The binder covered a largely helical face of a STAS domain-containing protein from Streptomyces, where a nonpolar patch of proline, leucine, alanine and methionine side chains was bordered by polar and charged ones. Nothing here rests on a binding experiment: all structures and outcomes were computed.

Target: MSVPHRAGMRPGPAPETGALTVPVRGELDDAGGQELIAVVVAHLGSPEPPPAVRLDFRELEGVDPLGLAALLMIHRHTSAAGAVLRLDNRPRSLERLLRQTNVLDHLTAAEAGRTGPGG

Starting design, a 73-residue minibinder: SRRERRQRRNQRIFEHLKFLSEVLLALADPESPSSIRLRQLLADLEASLAKPEAEFQALYAALLAFLKEKEEE

Folding the sequences together gives this model.
């Protein structure tokens, strides 16, 4: 049961509630990746940048190396902005790619490449 | 023009794959056979930017096949 709401009528939520969730649907390829990067970068550069960026892959249908490159670029942008990146609801195809390359899980979990604050 | 749009698309694809490759190389043994092959494929793809479209596409496909081969491990 949802409450009545006017989503377009609620500007500027509190920083904690200002976390950005971006649904990622269809193909995360060259075009999908470019679109996703543009959305995330725009919000990170806004007057009230989100403290976290959550990518929701529940409806992701496919990913290729250009899509993986887009995720790495997004991680770079969120790290530079001091935002936490989360990759939620990863389907098997994405999970397998990330596991085999071990790139995003390592970068997200460890911060091991750089131990400095915010980046 | 169509030729310029295609060239810009290919340049972007290369730059994105270069970034991915640099991250993978930073997390791997730089002297492993996989790392050497990845650097080789990336250099070939870069050189193909100045060559006919078919050569870029062939090298792009080879890089994709390399990445899919690692997934099947």
């Amino acid at each position: 049961m949802s409450v009545p709401h006017r989503a377009g009528m609620r500007p500027g939520p509190a920083p904690e509630t200002g976390a950005l969730t971006v649904p990622v649907r269809g193909e995360l390829d060259d075009a999908g990746g470019q679109e996703l990067i543009a959305v995330v970068v725009a919000h990170l550069g806004s007057p009230e940048p989100p403290p976290a960026v959550r990518l929701d892959f529940r409806e992701l249908e496919g990913v290729d190396p250009l899509g993986l490159a887009a995720l790495l670029m997004i991680h770079r942008h969120t790290s530079a902005a001091g935002a936490v990146l989360r990759l939620d609801n990863r389907p098997r195809s994405l999970e397998r790619l990330l596991r085999q390359t071990n790139v995003l899980d390592h970068l997200t979990a460890a911060e091991a490449g750089r131990t400095g604050p915010g980046g | 023009s169509r030729r310029e749009r295609r060239q810009r698309r290919n340049q972007r694809i290369f730059e994105h794959l270069k970034f991915l490759s640099e991250v993978l190389l930073a997390l791997a043994d730089p002297e492993s056979p996989s790392s050497i092959r990845l650097r080789q494929l990336l250099a070939d793809l870069e050189a193909s930017l100045a060559k006919p479209e078919a050569e870029f596409q062939a090298l792009y496909a080879a890089l994709l096949a390399f990445l899919k081969e690692k997934e099947e491990e």

The binder's first helix lay across target P65, L66, L68, A69, L72 and M73, reaching target D30 and Q34 at one end and T101 and V103 at the other. Its third helix met target P65, L66, R96 and Q100. In each round, a script made substitutions in the best binder so far, the template, and the variant was compared with it.

## Round 1: I13F and L20H

Swapping in I13F and L20H was predicted to leave a far weaker binder. Binder I13 had rested on target L66, and binder L20 had sat among target P65, L68, A69 and L72. The variant could not be placed reliably. A polar histidine in that greasy site was a plausible cause, but the two substitutions were not separated.

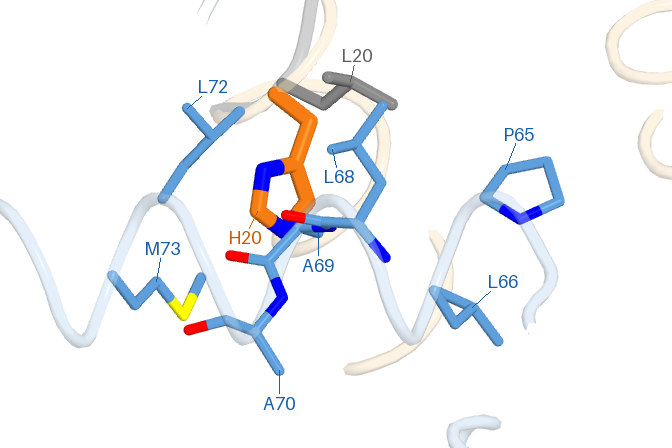
L20H overlaid on the template pose, with the old side chain gray, the new one orange, and target residues including P65, L68, A69 and L72 blue. These views use one predicted model apiece and draw its polar contacts as dashes; some don't hold up in repeat predictions, and the text doesn't count them.

## Round 2: K70H

The change was K70H, and the predicted hold on the target became far looser. Binder K70, on the third helix, had only grazed target Q100, yet the variant had no dependable binding mode. So slight a contact did not explain so large a loss.

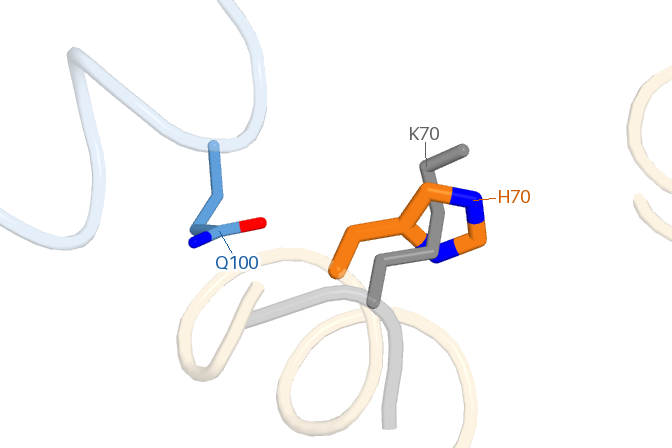
K70H overlaid on the template pose, beside target Q100.

## Round 3: E71M

With E71M, the binder was expected to bind far more readily. The glutamate, near the end of the third helix, had lain against target R96 and made a backbone hydrogen bond with Q100. Methionine instead settled against target D64, P65 and L97. Binder K68 also gained contact with target P65, while binder I13 left target L66. An uncharged, flexible chain probably suited this mostly nonpolar spot better than a carboxylate, which target D64 would tend to repel. This variant became the template.

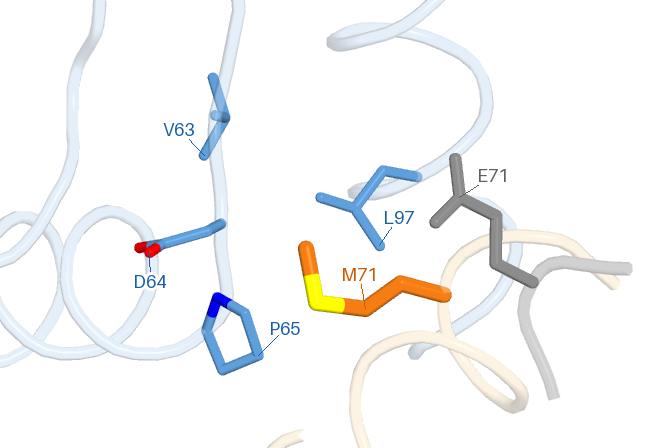
E71M with target V63, D64, P65 and L97, the old binder overlaid on the new pose.

## Round 4: L20I

For L20I, binding was expected to fall sharply. Leucine had reached from the first helix to target P65, L68, A69 and L72, whereas isoleucine kept only L68. Since the two are equal in size and similarly hydrophobic, shape was the likely issue: branching next to the backbone leaves less bulk at the tip.

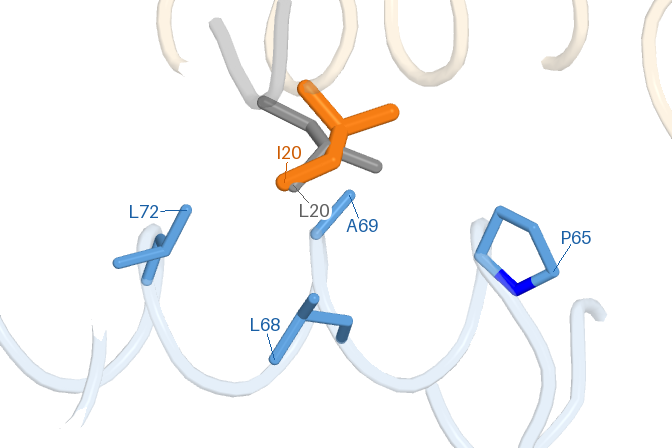
L20I with target P65, L68, A69 and L72.

## Round 5: M71V

What M71V produced in the model was weaker binding. Valine retained target L97 and picked up L68 and T101, but gave up D64 and P65. The shorter side chain apparently could not span the site as methionine had, and the template kept M71.

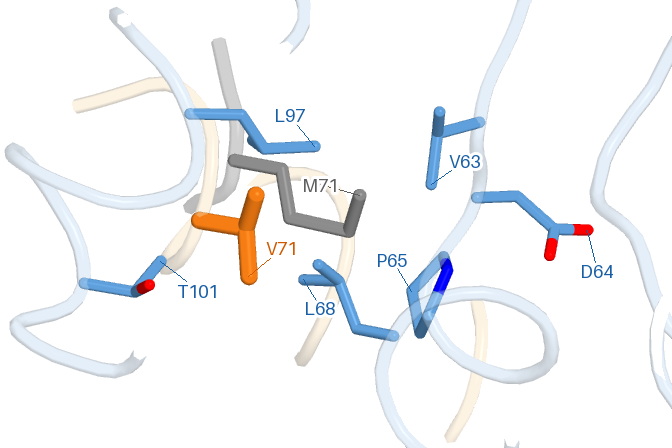
M71V with target D64, P65, L68, L97 and T101.

## Round 6: L17A

The substitution modeled here was L17A, and it appeared to impair binding severely. Binder L17, on the first helix, had covered target P65 and L66, while alanine merely brushed L66. Trimming the side chain to a methyl group presumably left a gap over that hydrophobic surface.

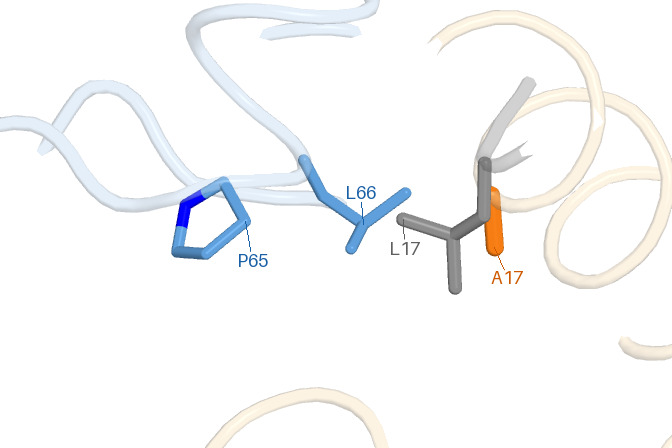
L17A with target P65 and L66.

## Round 7: L20W

Introducing L20W left a much weaker binder in the prediction. The pose changed, and tryptophan lay against target L68, Q100 and T101, without leucine's contacts to P65, A69 and L72. The indole was probably too large to fit the leucine's site with the binder in its earlier position.

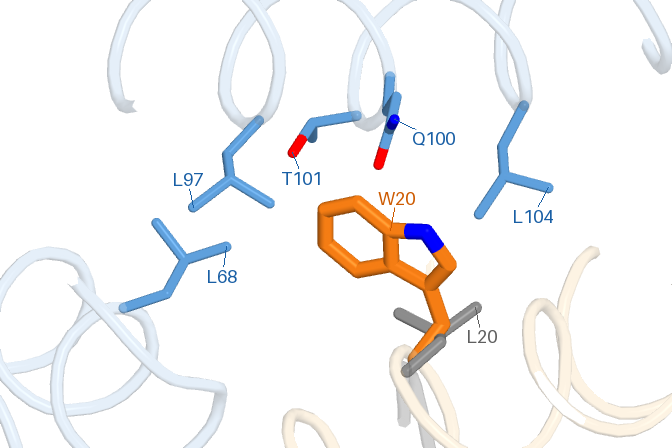
L20W with target L68, Q100 and T101, the old binder overlaid on the new pose.

## Round 8: L64M

The change was L64M, and the computed effect was a tighter hold. On the third helix, binder L64 had touched only target P65, whereas methionine extended across target D64, P65 and L66. Its longer, unbranched chain seemed better able to follow the surface around the proline. L64M joined E71M in the template.

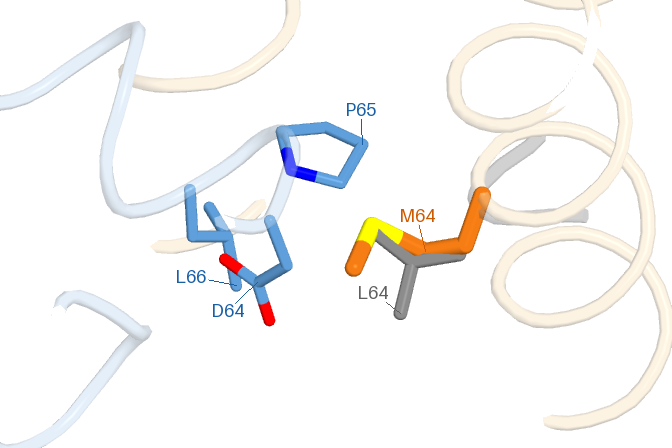
Binder substitution L64M with target D64, P65 and L66.

## Round 9: L17P

Carrying L17P, the binder was predicted to bind far less readily. In the current template, L17 leaned on target L66; with proline, no credible complex emerged. Proline lacks the amide hydrogen needed within a helix, so it may have distorted the first helix as well as removing the leucine's contact.

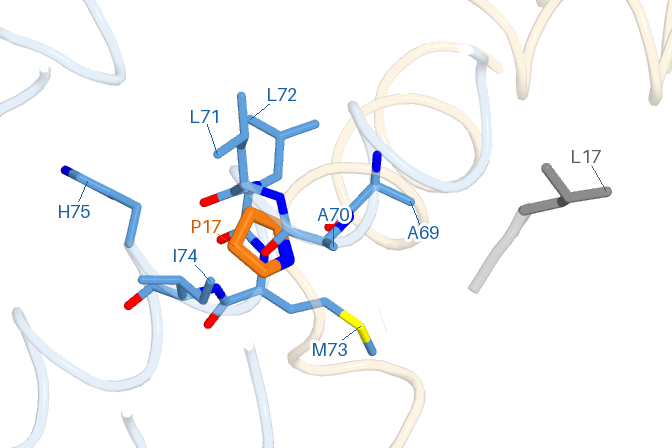
L17P overlaid on the template pose, with target residues including A69, L72 and M73.

## Round 10: M64Q

For M64Q, the model expected binding to drop. Methionine had fitted closely against target D64, P65 and L66, and glutamine only skimmed the same residues. The two side chains have similar reach, which suggested that this position needed nonpolar character along with length.

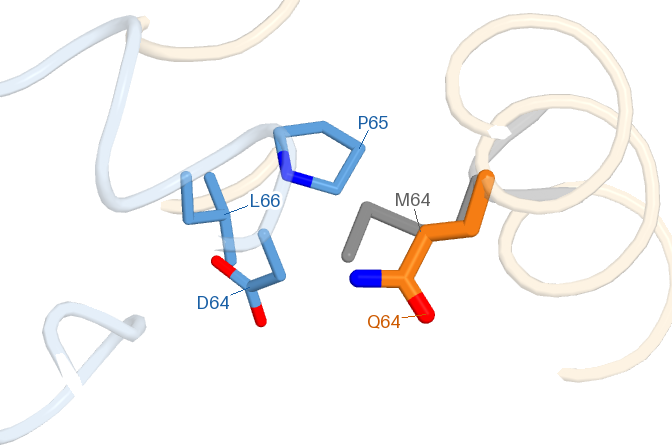
Binder substitution M64Q with target D64, P65 and L66.

## Round 11: R12F

What R12F yielded was weaker predicted binding. At the polar edge of the interface, binder R12 had formed a salt bridge with target D30 and lain alongside Q34. Phenylalanine preserved the Q34 contact but could not pair with the aspartate, which most likely accounted for the loss.

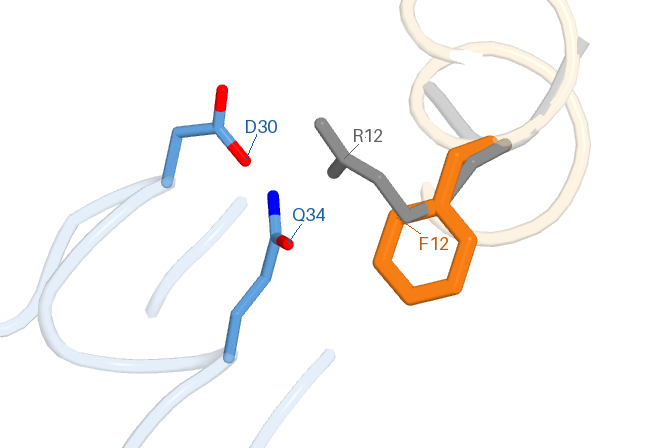
R12F with target D30 and Q34.

## Round 12: L17G

When L17G was modeled, it appeared to damage binding badly. The leucine that had met target L66 was gone, and the binder's position became uncertain. Glycine offers no side chain and tends to loosen a helix. Since helix-friendly alanine had also fared poorly, lost hydrophobic bulk was the simplest shared explanation.

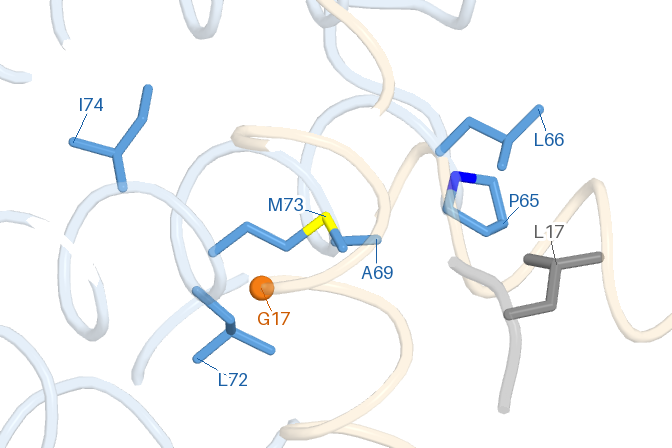
L17G overlaid on the template pose, with target residues including P65, L66 and A69.

## Round 13: F19E

Swapping in F19E was predicted to leave about as good a binder. Like the phenylalanine, glutamate stretched from the first helix along target L72, M73 and R76, and it added a salt bridge to R76. Elsewhere, binder I13 and L17 regained target L66 and P65 respectively, while binder L27 lost target V103 and binder M71 lost target T101. The new charge pair may have offset the loss of the ring. With no clear gain, the template retained F19.

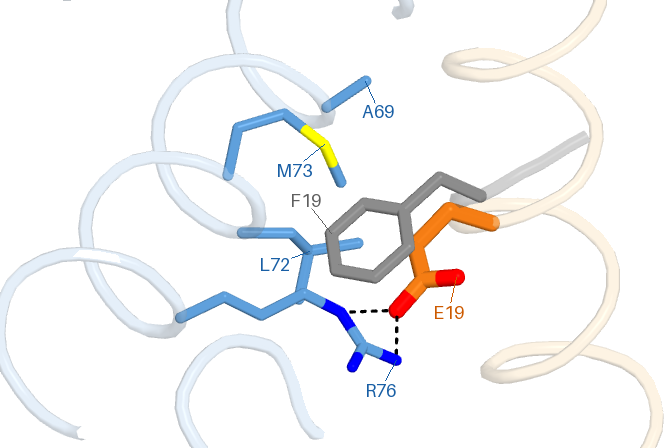
F19E with target A69, L72, M73 and R76.

## Round 14: M71L

The change was M71L, and the modeled hold loosened. In this template, methionine contacted target D64, P65, L68, L97 and T101. Leucine kept P65, L68 and L97 but missed D64 and T101. As with valine, being hydrophobic did not seem to make up for a shorter, branched shape.

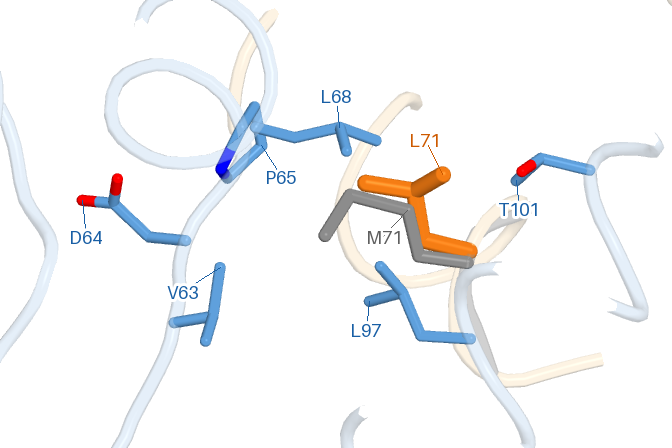
M71L with target D64, P65, L68, L97 and T101.

## Round 15: L24M and L27G

With L24M and L27G together, the binder was expected to bind more readily. Both lay toward the end of the first helix. Methionine kept the contact that binder L24 had made with target T101. Binder L27 had rested on target N102 and V103, whereas glycine scarcely reached N102.

Nearby, binder V23 came against target N102 and formed a backbone hydrogen bond with it. Binder L17 also regained target P65, and binder M71 lost target T101. Removing bulk may have let the helix approach the target's N102 loop, although neither substitution could be credited alone. Both entered the template.

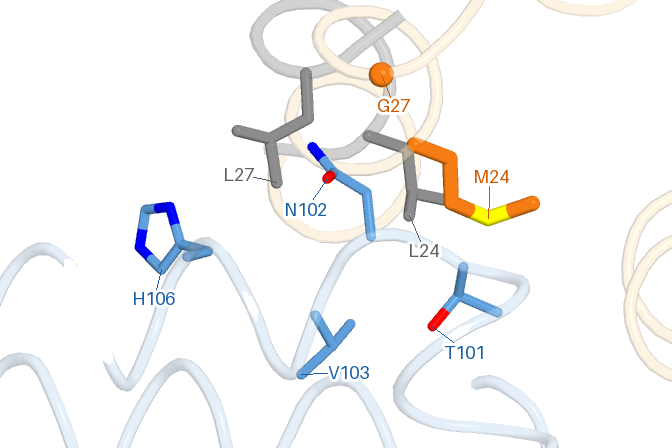
L24M and L27G with target T101, N102, V103 and H106.

## Round 16: R12F and L20A

For R12F with L20A, binding was expected to fall steeply. Phenylalanine again kept target Q34 and forfeited the salt bridge to D30. Alanine touched only target A69, leaving P65, L68 and L72. Binder V23 also lost its contact with target N102, and the backbone hydrogen bond passed to binder G27. R12F alone had cost less on an earlier template, so the vacated leucine site probably added to the damage.

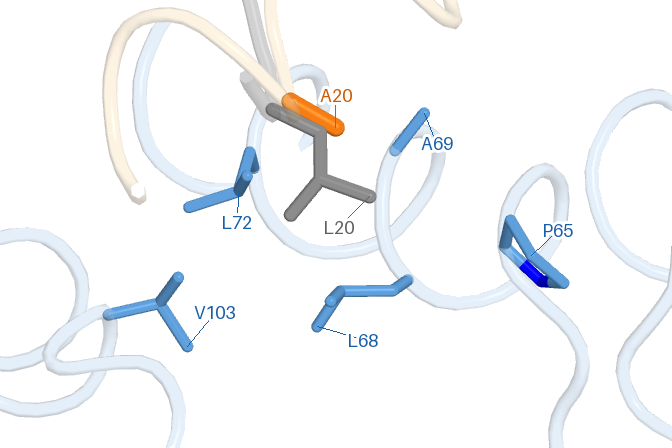
L20A with target P65, L68, A69, L72 and V103.

## Round 17: L20F and A26V

What L20F and A26V produced was essentially unaltered predicted binding. Phenylalanine kept the leucine's contacts with target P65, L68, A69 and L72 and extended to T101 and V103. Binder A26 had only just reached target N102, whereas V26 made a backbone hydrogen bond with it, as did binder M24. The site thus seemed able to house a phenyl ring, at least alongside A26V. The extra contacts brought no clear benefit, and neither substitution was kept.

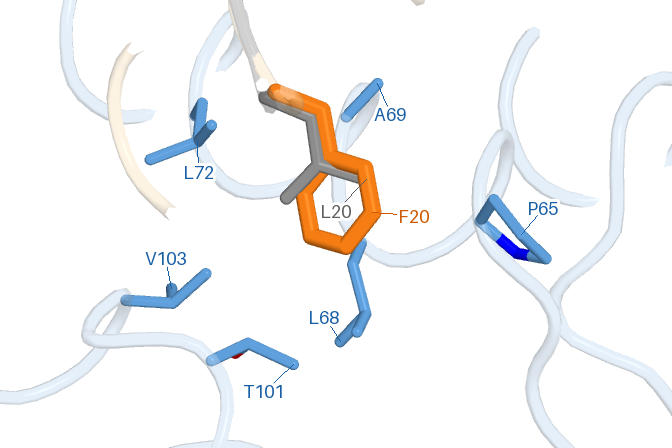
L20F with target P65, L68, A69, L72, T101 and V103.

## Round 18: L20E

The substitution modeled here was L20E, and it appeared to impair binding drastically. Leucine had nestled among target P65, L68, A69 and L72, but the glutamate variant found no convincing placement. Burying a carboxylate there would mean stripping its water with no positive partner in return, a likely reason for the loss.

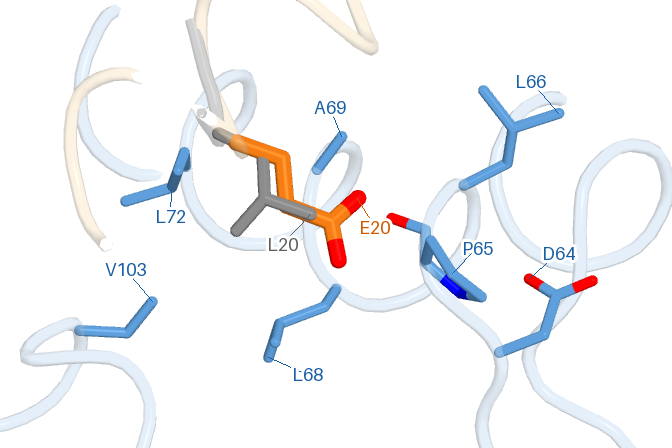
L20E overlaid on the template pose, with target residues including P65, L68, A69 and L72.

## The best design and what the target wanted

The best design of the series came from round 15. It carried L24M, L27G, L64M and E71M, had a confidently modeled interface, and was predicted to bind far better than the starting design.

Final sequence: SRRERRQRRNQRIFEHLKFLSEVMLAGADPESPSSIRLRQLLADLEASLAKPEAEFQALYAALMAFLKEKMEE

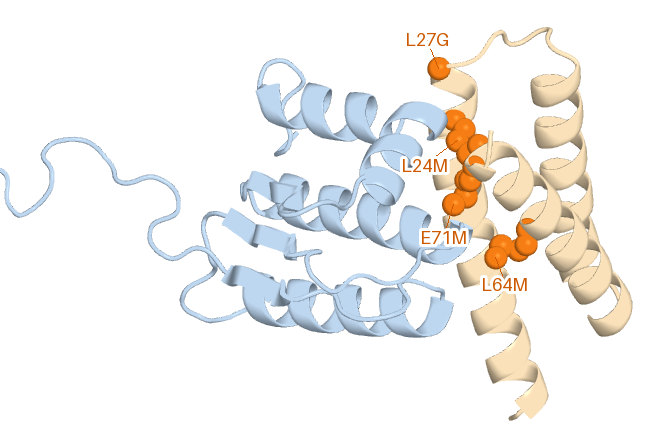
The whole final complex, with the target pale blue, the binder pale orange, and the side chains that differ from the start as orange spheres.

The predictions favored closely fitted hydrophobic side chains over target P65, L66, L68, A69 and L72. Binder position 20 needed a nonpolar residue that filled its site: leucine served, and phenylalanine was tolerated alongside A26V. Position 17 needed leucine's bulk against target L66. On the third helix, methionine was the best residue tried at both 64 and 71, apparently because a long, flexible, nonpolar chain could wrap around target P65 and, from 71, also reach target L97.

At the edges, the predictions favored binder R12 opposite target D30, and the binder's M24 and G27 pair near target T101 and N102. Binder position 19, beside target R76, accepted either phenylalanine or glutamate.

The choices they disfavored in the binder were isoleucine, tryptophan or glutamate at 20, and probably histidine or alanine there; small or helix-breaking residues at 17; glutamine at 64; acidic or shorter, branched residues at 71; phenylalanine at 12; and, for reasons the contacts left unclear, histidine at 70.